# Fitting a minibinder to GsiA

How can a small protein cover a surface where oily side chains lie among charged groups and polar backbone? Burying the oily parts is favorable, but every polar group that loses its water needs a new partner. That is the problem posed here by GsiA, a glutathione import ATP-binding protein from Phyllobacteriaceae.

Target sequence: MPVRATVARALDDPLRIHGIASRLERTRRIAALLERVGLAPDLAPRAIHEISGGQRQRVAIARAIATKPSLIVLDEAVSALDVSVRGQILKLLLDLQREERIAYLFISHDLGVVRAIAHRLVILDAGTIAESGNARAVIDAPQSAIGKALVAATPRLNRTRP

Starting minibinder, 74 residues long: MLTLDERIARLARRRGYRAIVVYFDDDPDIDDDEFSRRLVAAGLDDPDSEEDRRLAAELRAAGYEVNPSYISRR

Predicted structure:
């Protein structure tokens, strides 16, 4: 049977690459990372396949912040999560941004999530800017064909059609 | 001179993204120039691109001031 990676191993790799040579210090950093993303440190020895999807996403976020980045690209980061878990992960991302002063580039076609948290939205059509501006304004009144299609494809953005 | 939105669009073209949503905190220290600098530092943008240089040269020839953060190696 193939060896399954643990939560600890998933977090140890970026710390080793980042140059933290001491195993004791990496163990301390792993525990701190887990706490930062709302996970108990005793999750560290668990295999990745043994934890929930929301826990796996929190581990992925912990892995991304392990190197103390100033910018994180979030490419469809919540698209595979159910609705209740999405909200929790988005709140975590917002809390981390405040605490760590991280800029996010959030790539998504799910405009319902974006409307709740984003300040600026750039919509592309075939590599050109179809429209951009304040996220709520663009989503509430899309002007481009692709903007209208994206809003129509997101059922919770079709909230009021009298 | 390329705005942040145009830089993001260029990144999206190079990476094949179909739609991009940009999120900023209301943090006053992360304005458009700082976000652009972080894109460059992360290797996601090149402020010295030939496109930026050509546009800046055209604007200067027409008598406009060009933002130095988009033209760094003339």
């Amino acid at each position: 049977m193939p060896v399954r990676a643990t939560v600890a191993r998933a977090l140890d790799d970026p710390l080793r690459i980042h140059g933290i040579a001491s195993r004791l210090e990496r163990t301390r950093r792993i525990a701190a990372l887990l706490e930062r993303v709302g996970l108990a440190p005793d999750l560290a020895p668990r295999a990745i396949h043994e934890i929930s999807g929301g826990q796996r996403q929190r581990v992925a976020i912990a892995r991304a912040i392990a190197t103390k980045p100033s910018l994180i690209v979030l490419d469809e980061a919540v698209s595979a999560l159910d609705v209740s878990v999405r909200g929790q992960i988005l709140k975590l991302l917002l809390d981390l941004q405040r605490e760590e002063r991280i800029a996010y580039l959030f790539i998504s076609h799910d405009l319902g999530v974006v409307r709740a948290i984003a300040h600026r939205l750039v919509i592309l059509d075939a590599g050109t800017i179809a429209e951009s501006g304040n996220a709520r304004a663009v989503i509430d009144a899309p002007q481009s064909a692709i903007g209208k299609a994206l809003v129509a494809a997101t059922p919770r953005l079709n909230r009021t059609r009298p | 001179m390329l705005t942040l939105d145009e830089r993001i669009a260029r990144l999206a073209r190079r990476r094949g993204y179909r739609a991009i949503v940009v999120y900023f905190d209301d943090d006053p220290d992360i304005d458009d120039d700082e976000f652009s600098r972080r894109l460059v530092a992360a290797g996601l943008d090149d402020p010295d691109s030939e496109e930026d240089r050509r546009l800046a040269a055209e604007l200067r020839a027409a008598g406009y001031e060009v933002n130095p953060s988009y033209i760094s190696r003339r």

All structures and binding outcomes here are computed, not measured. Each mutant is made from the baseline, the best design so far, and compared with it. Residues belong to the binder unless marked as the target's.

## The second helix and a nearby loop

Q: Do D32K, in the second helix, and L44Q, in a loop, strengthen or weaken the complex? The starting design has no reliable placement on the target, so neither old residue has known contacts.

A: They are predicted to weaken it. The mutant cannot be placed reliably either, leaving no contacts to explain the result.

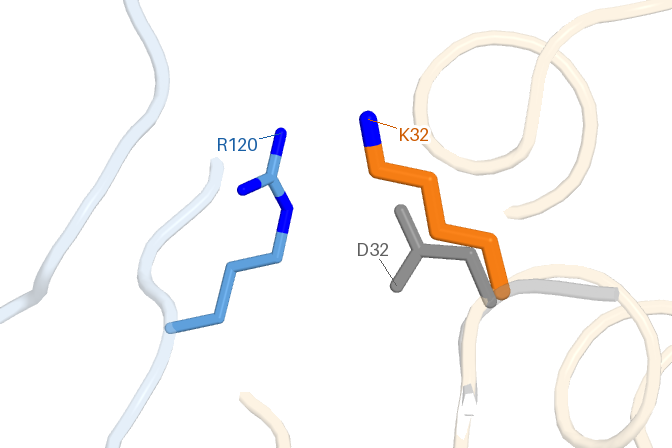
D32K is shown with target R120, with the old side chain gray, the new one orange and the target residue blue. Throughout, dashed lines are the polar contacts of just the one model drawn; the text follows the consensus of the predictions, so the two can differ.

Q: True or false: F35P with R38F, both at second-helix positions with no established partners, would outperform the baseline.

A: False, the pair is predicted to underperform, and its placement remains uncertain. Proline may disrupt the helix, though its effect cannot be separated from that of R38F.

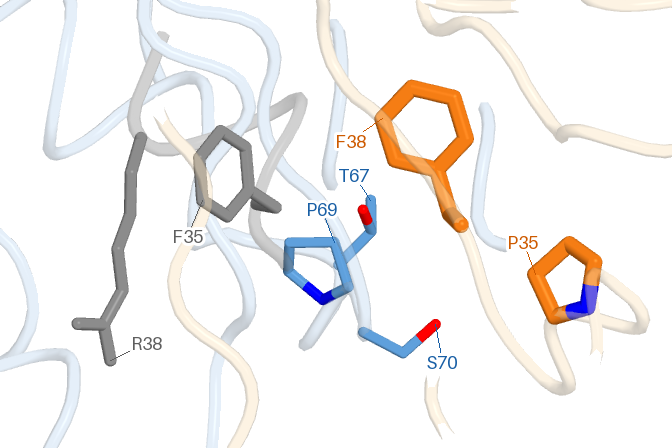
R38F and F35P are shown with target T67, P69 and S70, with the old binder laid onto the new pose.

## The strands and their flanking helices

Q: Would you expect I20N to loosen the binder's hold? I20 lies in the first strand and has no defined contacts.

A: No, the predicted hold tightens, and I20N enters the baseline. The binder now adopts a credible pose, with N20 grazing target E76 and L124. A polar amide may suit the neighborhood of a glutamate better than isoleucine does, but such light contact explains little.

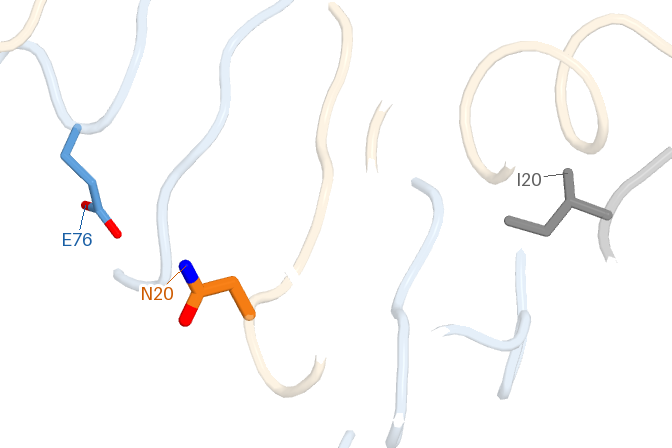
I20N is shown with target E76, with the old binder laid onto the new pose.

Q: Do E6Y and N67Y strengthen or weaken the complex? E6, in the first helix, brushes target I129, while N67, in the second strand, has no consistent partner.

A: They do neither to any clear degree in the model, so the baseline stays. Neither tyrosine engages more than its predecessor. The binder shifts, and V21 and V22 trade old contacts for new ones, which may balance out.

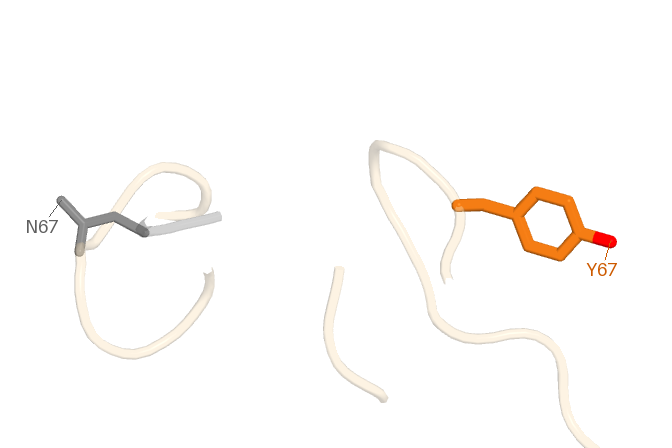
N67Y is shown with the old binder laid onto the new pose and no target residue near enough to draw.

Q: True or false: F35V would outperform the baseline. In the second helix, F35 rests against target L71 and A103.

A: False, it is predicted to underperform, and the binder loses its defined pose. Valine probably falls short of the hydrophobic patch that the ring covers, and it is also less suited to a helix.

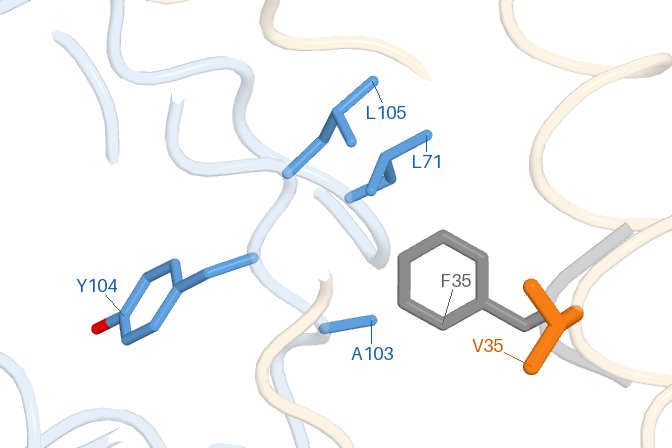
F35V is shown with target L71, A103, Y104 and L105.

Q: Would you expect Y17R to loosen the hold? This loop tyrosine hydrogen-bonds to target D75 and lies against both that residue and target I107.

A: No, the predicted hold is about the same, and Y17 stays. R17 forms a salt bridge with target D75 and still meets target I107, while R15 also settles against that aspartate. One polar interaction seems to substitute for another.

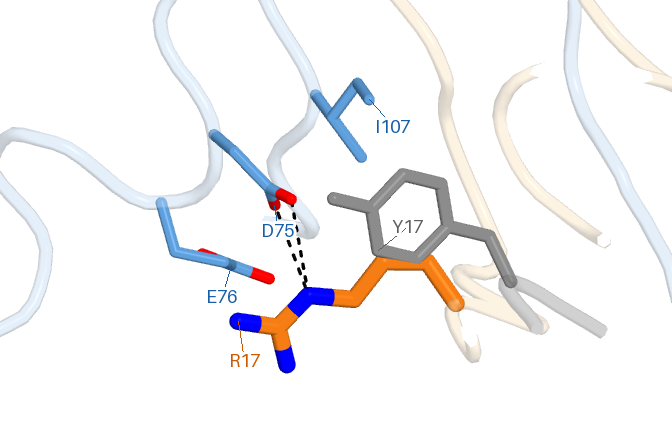
Y17R is shown with target D75, E76 and I107.

Q: Do A12E and Y70I strengthen or weaken the complex? A12, in the first helix, just reaches target L124, and Y70, in the second strand, makes no lasting contact.

A: They weaken it greatly in the prediction, leaving no dependable pose. A charge beside the target's leucine could be costly, as could losing the aromatic ring, but neither replacement is tested alone.

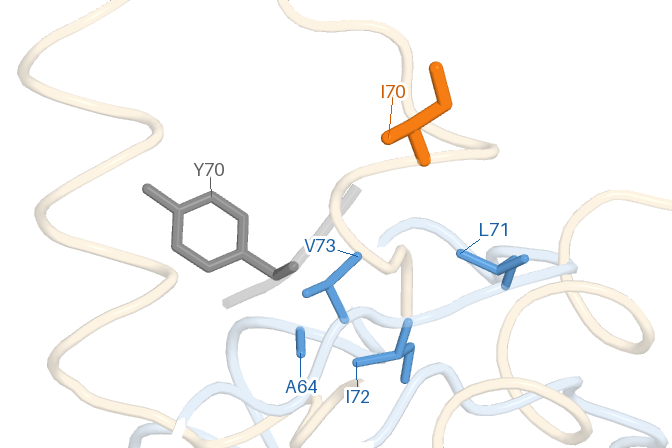
Y70I is shown with target A64, L71, I72 and V73, with the mutant laid onto the earlier pose.

Q: True or false: Y23M would outperform the baseline. In the first strand, Y23 pairs its backbone with target F106 and packs among target F106, S108, V114 and L121.

A: False, the two roughly tie in the model, and Y23 is kept. The binder repositions, with M23 only skimming target R120. The contacts do not explain why losing that packing costs so little.

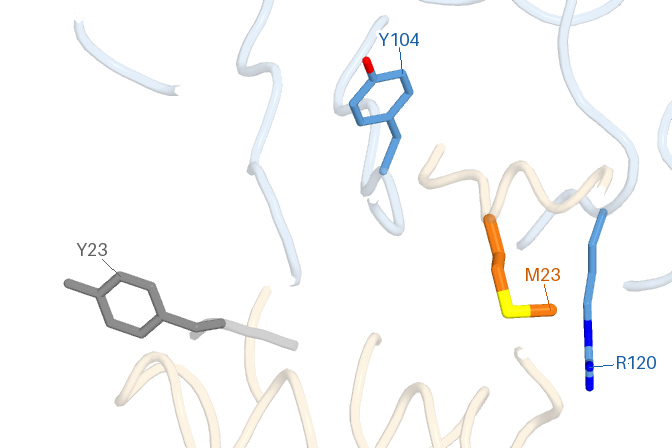
Y23M is shown with target Y104 and R120, with the old binder laid onto the new pose.

Q: Would you expect S69I to loosen the hold? S69 sits in the second strand without a regular target partner.

A: Yes, the computed hold loosens, and the pose becomes uncertain. No lost serine contact accounts for this, although a bulky, branched side chain might obstruct the strand's approach.

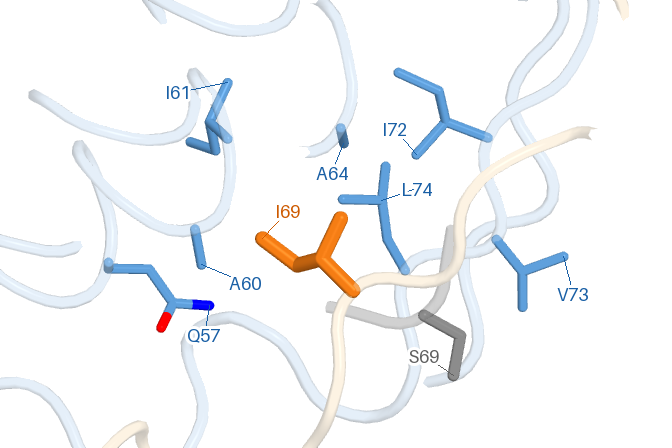
S69I is shown with target Q57, A60, I61, A64, I72, V73 and L74.

Q: Do F24W and F35I strengthen or weaken the complex? F24, in the first strand, touches target L105, R120 and V122 and pairs with that arginine's backbone. F35 covers target L71 and A103.

A: They are predicted to weaken it, and no trustworthy pose emerges. Tryptophan may be too large, while isoleucine may share valine's shortcomings at position 35. Either could be responsible.

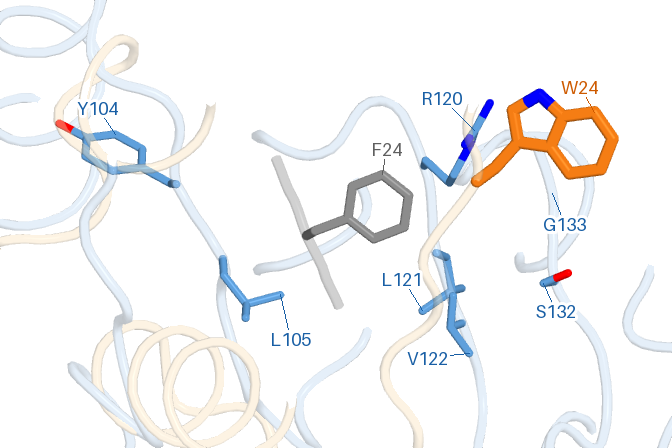
F24W is shown with target residues including L105, R120 and V122, with the mutant laid onto the earlier pose.

Q: True or false: A19G with V22A would outperform the baseline. Loop residue A19 grazes target L124 and A126. V22, in the first strand, packs against target I107 and L124 and shares a backbone hydrogen bond with target V122.

A: True, the pair is predicted to outperform it, and both replacements carry forward. G19 lightly touches target E76, I107 and S108. The strand realigns: A22 meets target V114 and pairs with the backbone of target F106, while Y23 pairs with target R120 and rests on target L105. Smaller residues may permit a better fit, though neither earns the credit alone.

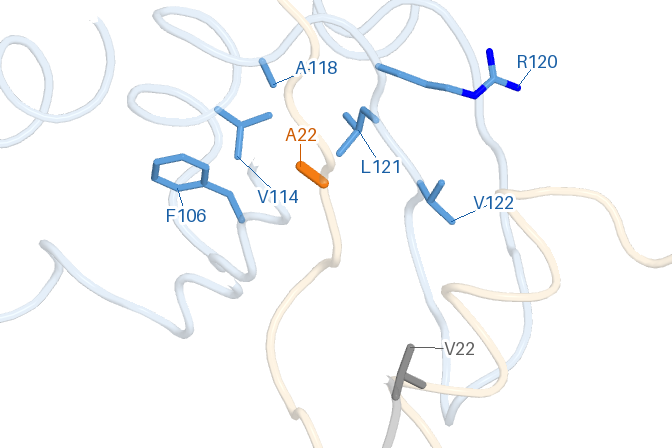
V22A is shown with target residues including F106, V114 and V122, with the old binder laid onto the new pose.

## The helix faces

Q: Would you expect L39F to loosen the hold? L39, in the second helix, leans on target L71.

A: No, the modelled hold is essentially unchanged, and L39 remains. F39 only brushes target L71 and L105, but the pose shifts and S69 gains a backbone hydrogen bond with target V73, perhaps offsetting the lighter packing.

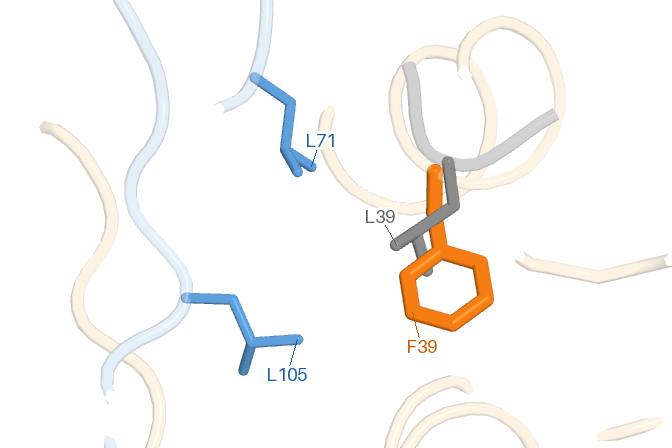
L39F is shown with target L71 and L105.

Q: Does I8N strengthen or weaken the complex? I8 projects from the first helix onto target L105.

A: It weakens the predicted complex sharply, and the binder no longer has a clear placement. Asparagine probably puts an amide in an oily spot that offers no hydrogen-bond partners, and it may unsettle the binder's own fold too.

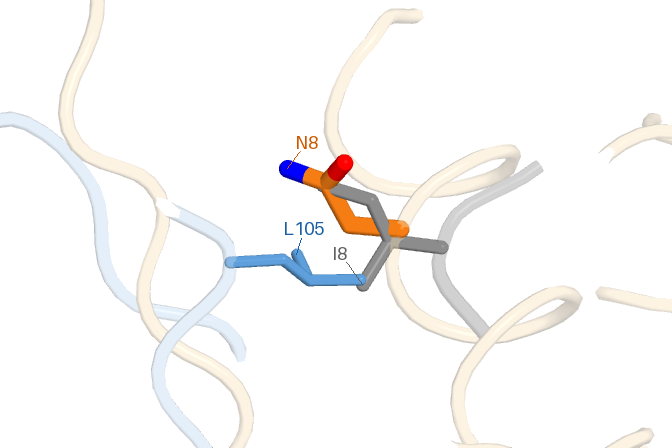
I8N is shown with target L105.

Q: True or false: D5Y with Y17M would outperform the baseline. D5, in the first helix, forms a salt bridge with target R120, hydrogen-bonds to target S132 and touches target V122. Y17 lies against target D75 and I107.

A: False, the mutant is expected to underperform. Y5 touches target V122 and S132 without the polar bonds, and M17 retains only target I107. The pose shifts, and V21 and A22 lose their backbone pairing while N20 gains one with target L124. The missing salt bridge is a plausible cause, but Y17M may contribute.

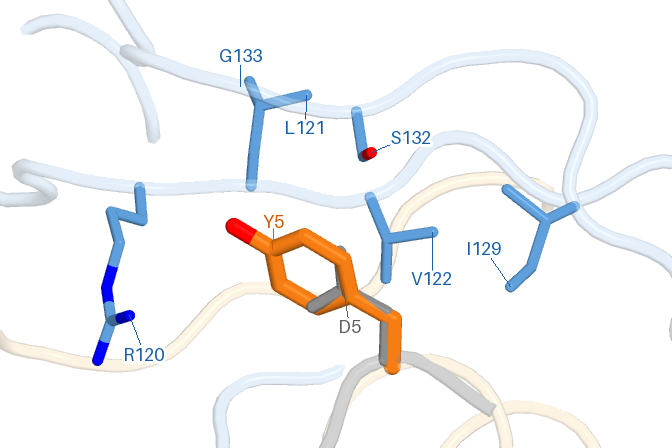
D5Y is shown with target residues including R120, V122 and S132.

## Along the two strands

Q: Would you expect P68A to loosen the hold? P68, in the second strand, has no persistent contact with the target.

A: No, the predicted hold tightens greatly, and P68A joins the baseline. A68 nestles against target L71. The first strand also changes backbone partners, with A22 pairing to target V122 and Y23 to target F106. Proline constrains the backbone and lacks an amide hydrogen, so removing it probably allows a more regular second strand.

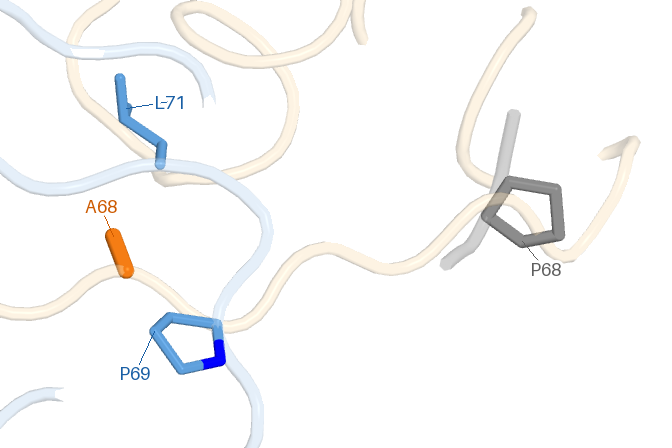
P68A is shown with target P69 and L71, with the old binder laid onto the new pose.

Q: Do D25S and S69G strengthen or weaken the complex? Loop residue D25 touches target Q97 and Y104, pairs with the latter's backbone and hydrogen-bonds to target H119. S69 now touches target A64 and P69, hydrogen-bonds to that alanine's backbone and pairs with target L71 and V73.

A: They are predicted to strengthen it, and both are kept. S25 makes a backbone hydrogen bond to target H119, G69 preserves the strand pairing, and S72 gains a backbone hydrogen bond to target Q57, although A22 and Y23 lose some contacts. Limited room at position 69 would fit both this result and S69I, but D25S could matter as much.

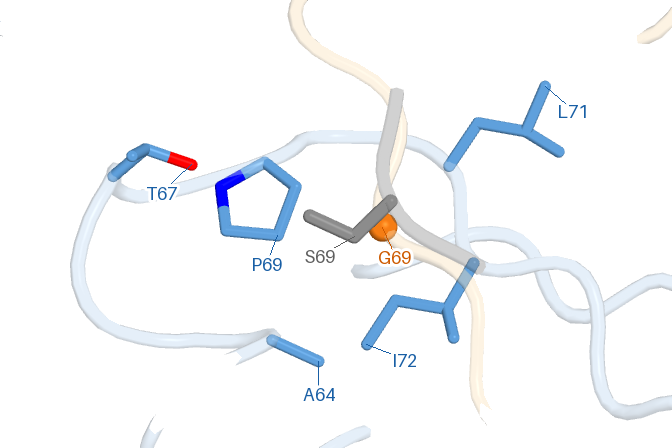
S69G is shown with target A64, T67, P69, L71 and I72.

Q: True or false: V21Q would outperform the baseline. In the first strand, V21 sits against target L105 and L124 and pairs with the backbone of target V122.

A: False, it is predicted to underperform, so V21 stays. Q21 makes only glancing contact with target I107, V122 and L124, and its backbone pairing is gone. Compact, oily valine probably suits both the strand and the neighboring leucines better than a long polar side chain does.

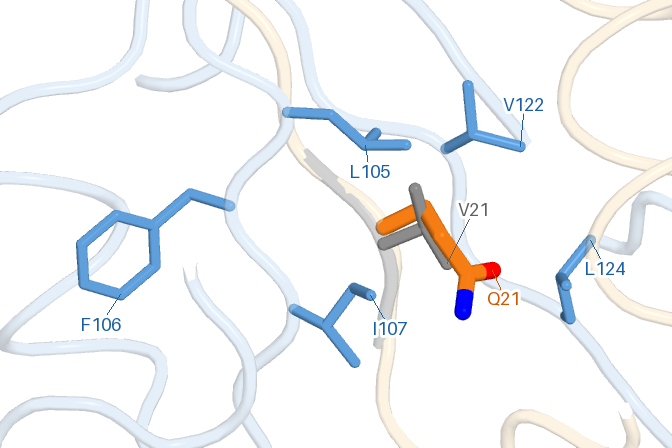
V21Q is shown with target L105, F106, I107, V122 and L124.

## The whole interface

The best design carries A19G, I20N, V22A, D25S, P68A and S69G. It is predicted to bind far better than the start, with a confidently modelled interface.

Final sequence: MLTLDERIARLARRRGYRGNVAYFSDDPDIDDDEFSRRLVAAGLDDPDSEEDRRLAAELRAAGYEVNAGYISRR

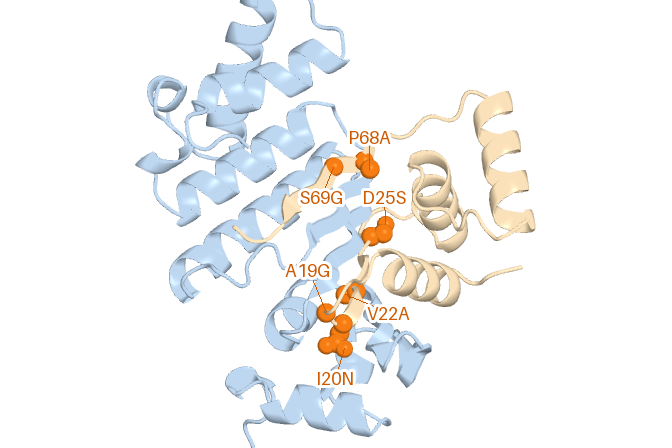
The final complex shows the target in pale blue and the binder in pale orange, with side chains that differ from the start as orange spheres.

The predictions favor a binder that pairs its strands with the target's backbone. Residues 20 to 24 bond with target Y104, F106, S108, R120 and V122, while N67, G69, I71 and R73 run along target S70 to D75. Alanine is strongly preferred to proline at 68, and asparagine is preferred to isoleucine at 20. Small residues at 19, 22, 25 and 69 are also favored, though only on the evidence of paired replacements.

Hydrophobic side chains cover the surface around these strands: I8 and V21 on target L105, and the ring of F35 on target L71 and A103. F24 and I71 also pack broadly in the model, though neither is tested alone. Complementary charges complete the interface, with D5 meeting target R120, and D27 and D29 meeting target R101. Positions 17, 23 and 39 each tolerate an alternative in earlier baselines.

The predictions argue against polar amides at 8 and 21, a smaller branched residue at 35, bulk at 69 and proline within the second strand. They also disfavor A12E combined with Y70I and, more tentatively, giving up the negative charge at 5.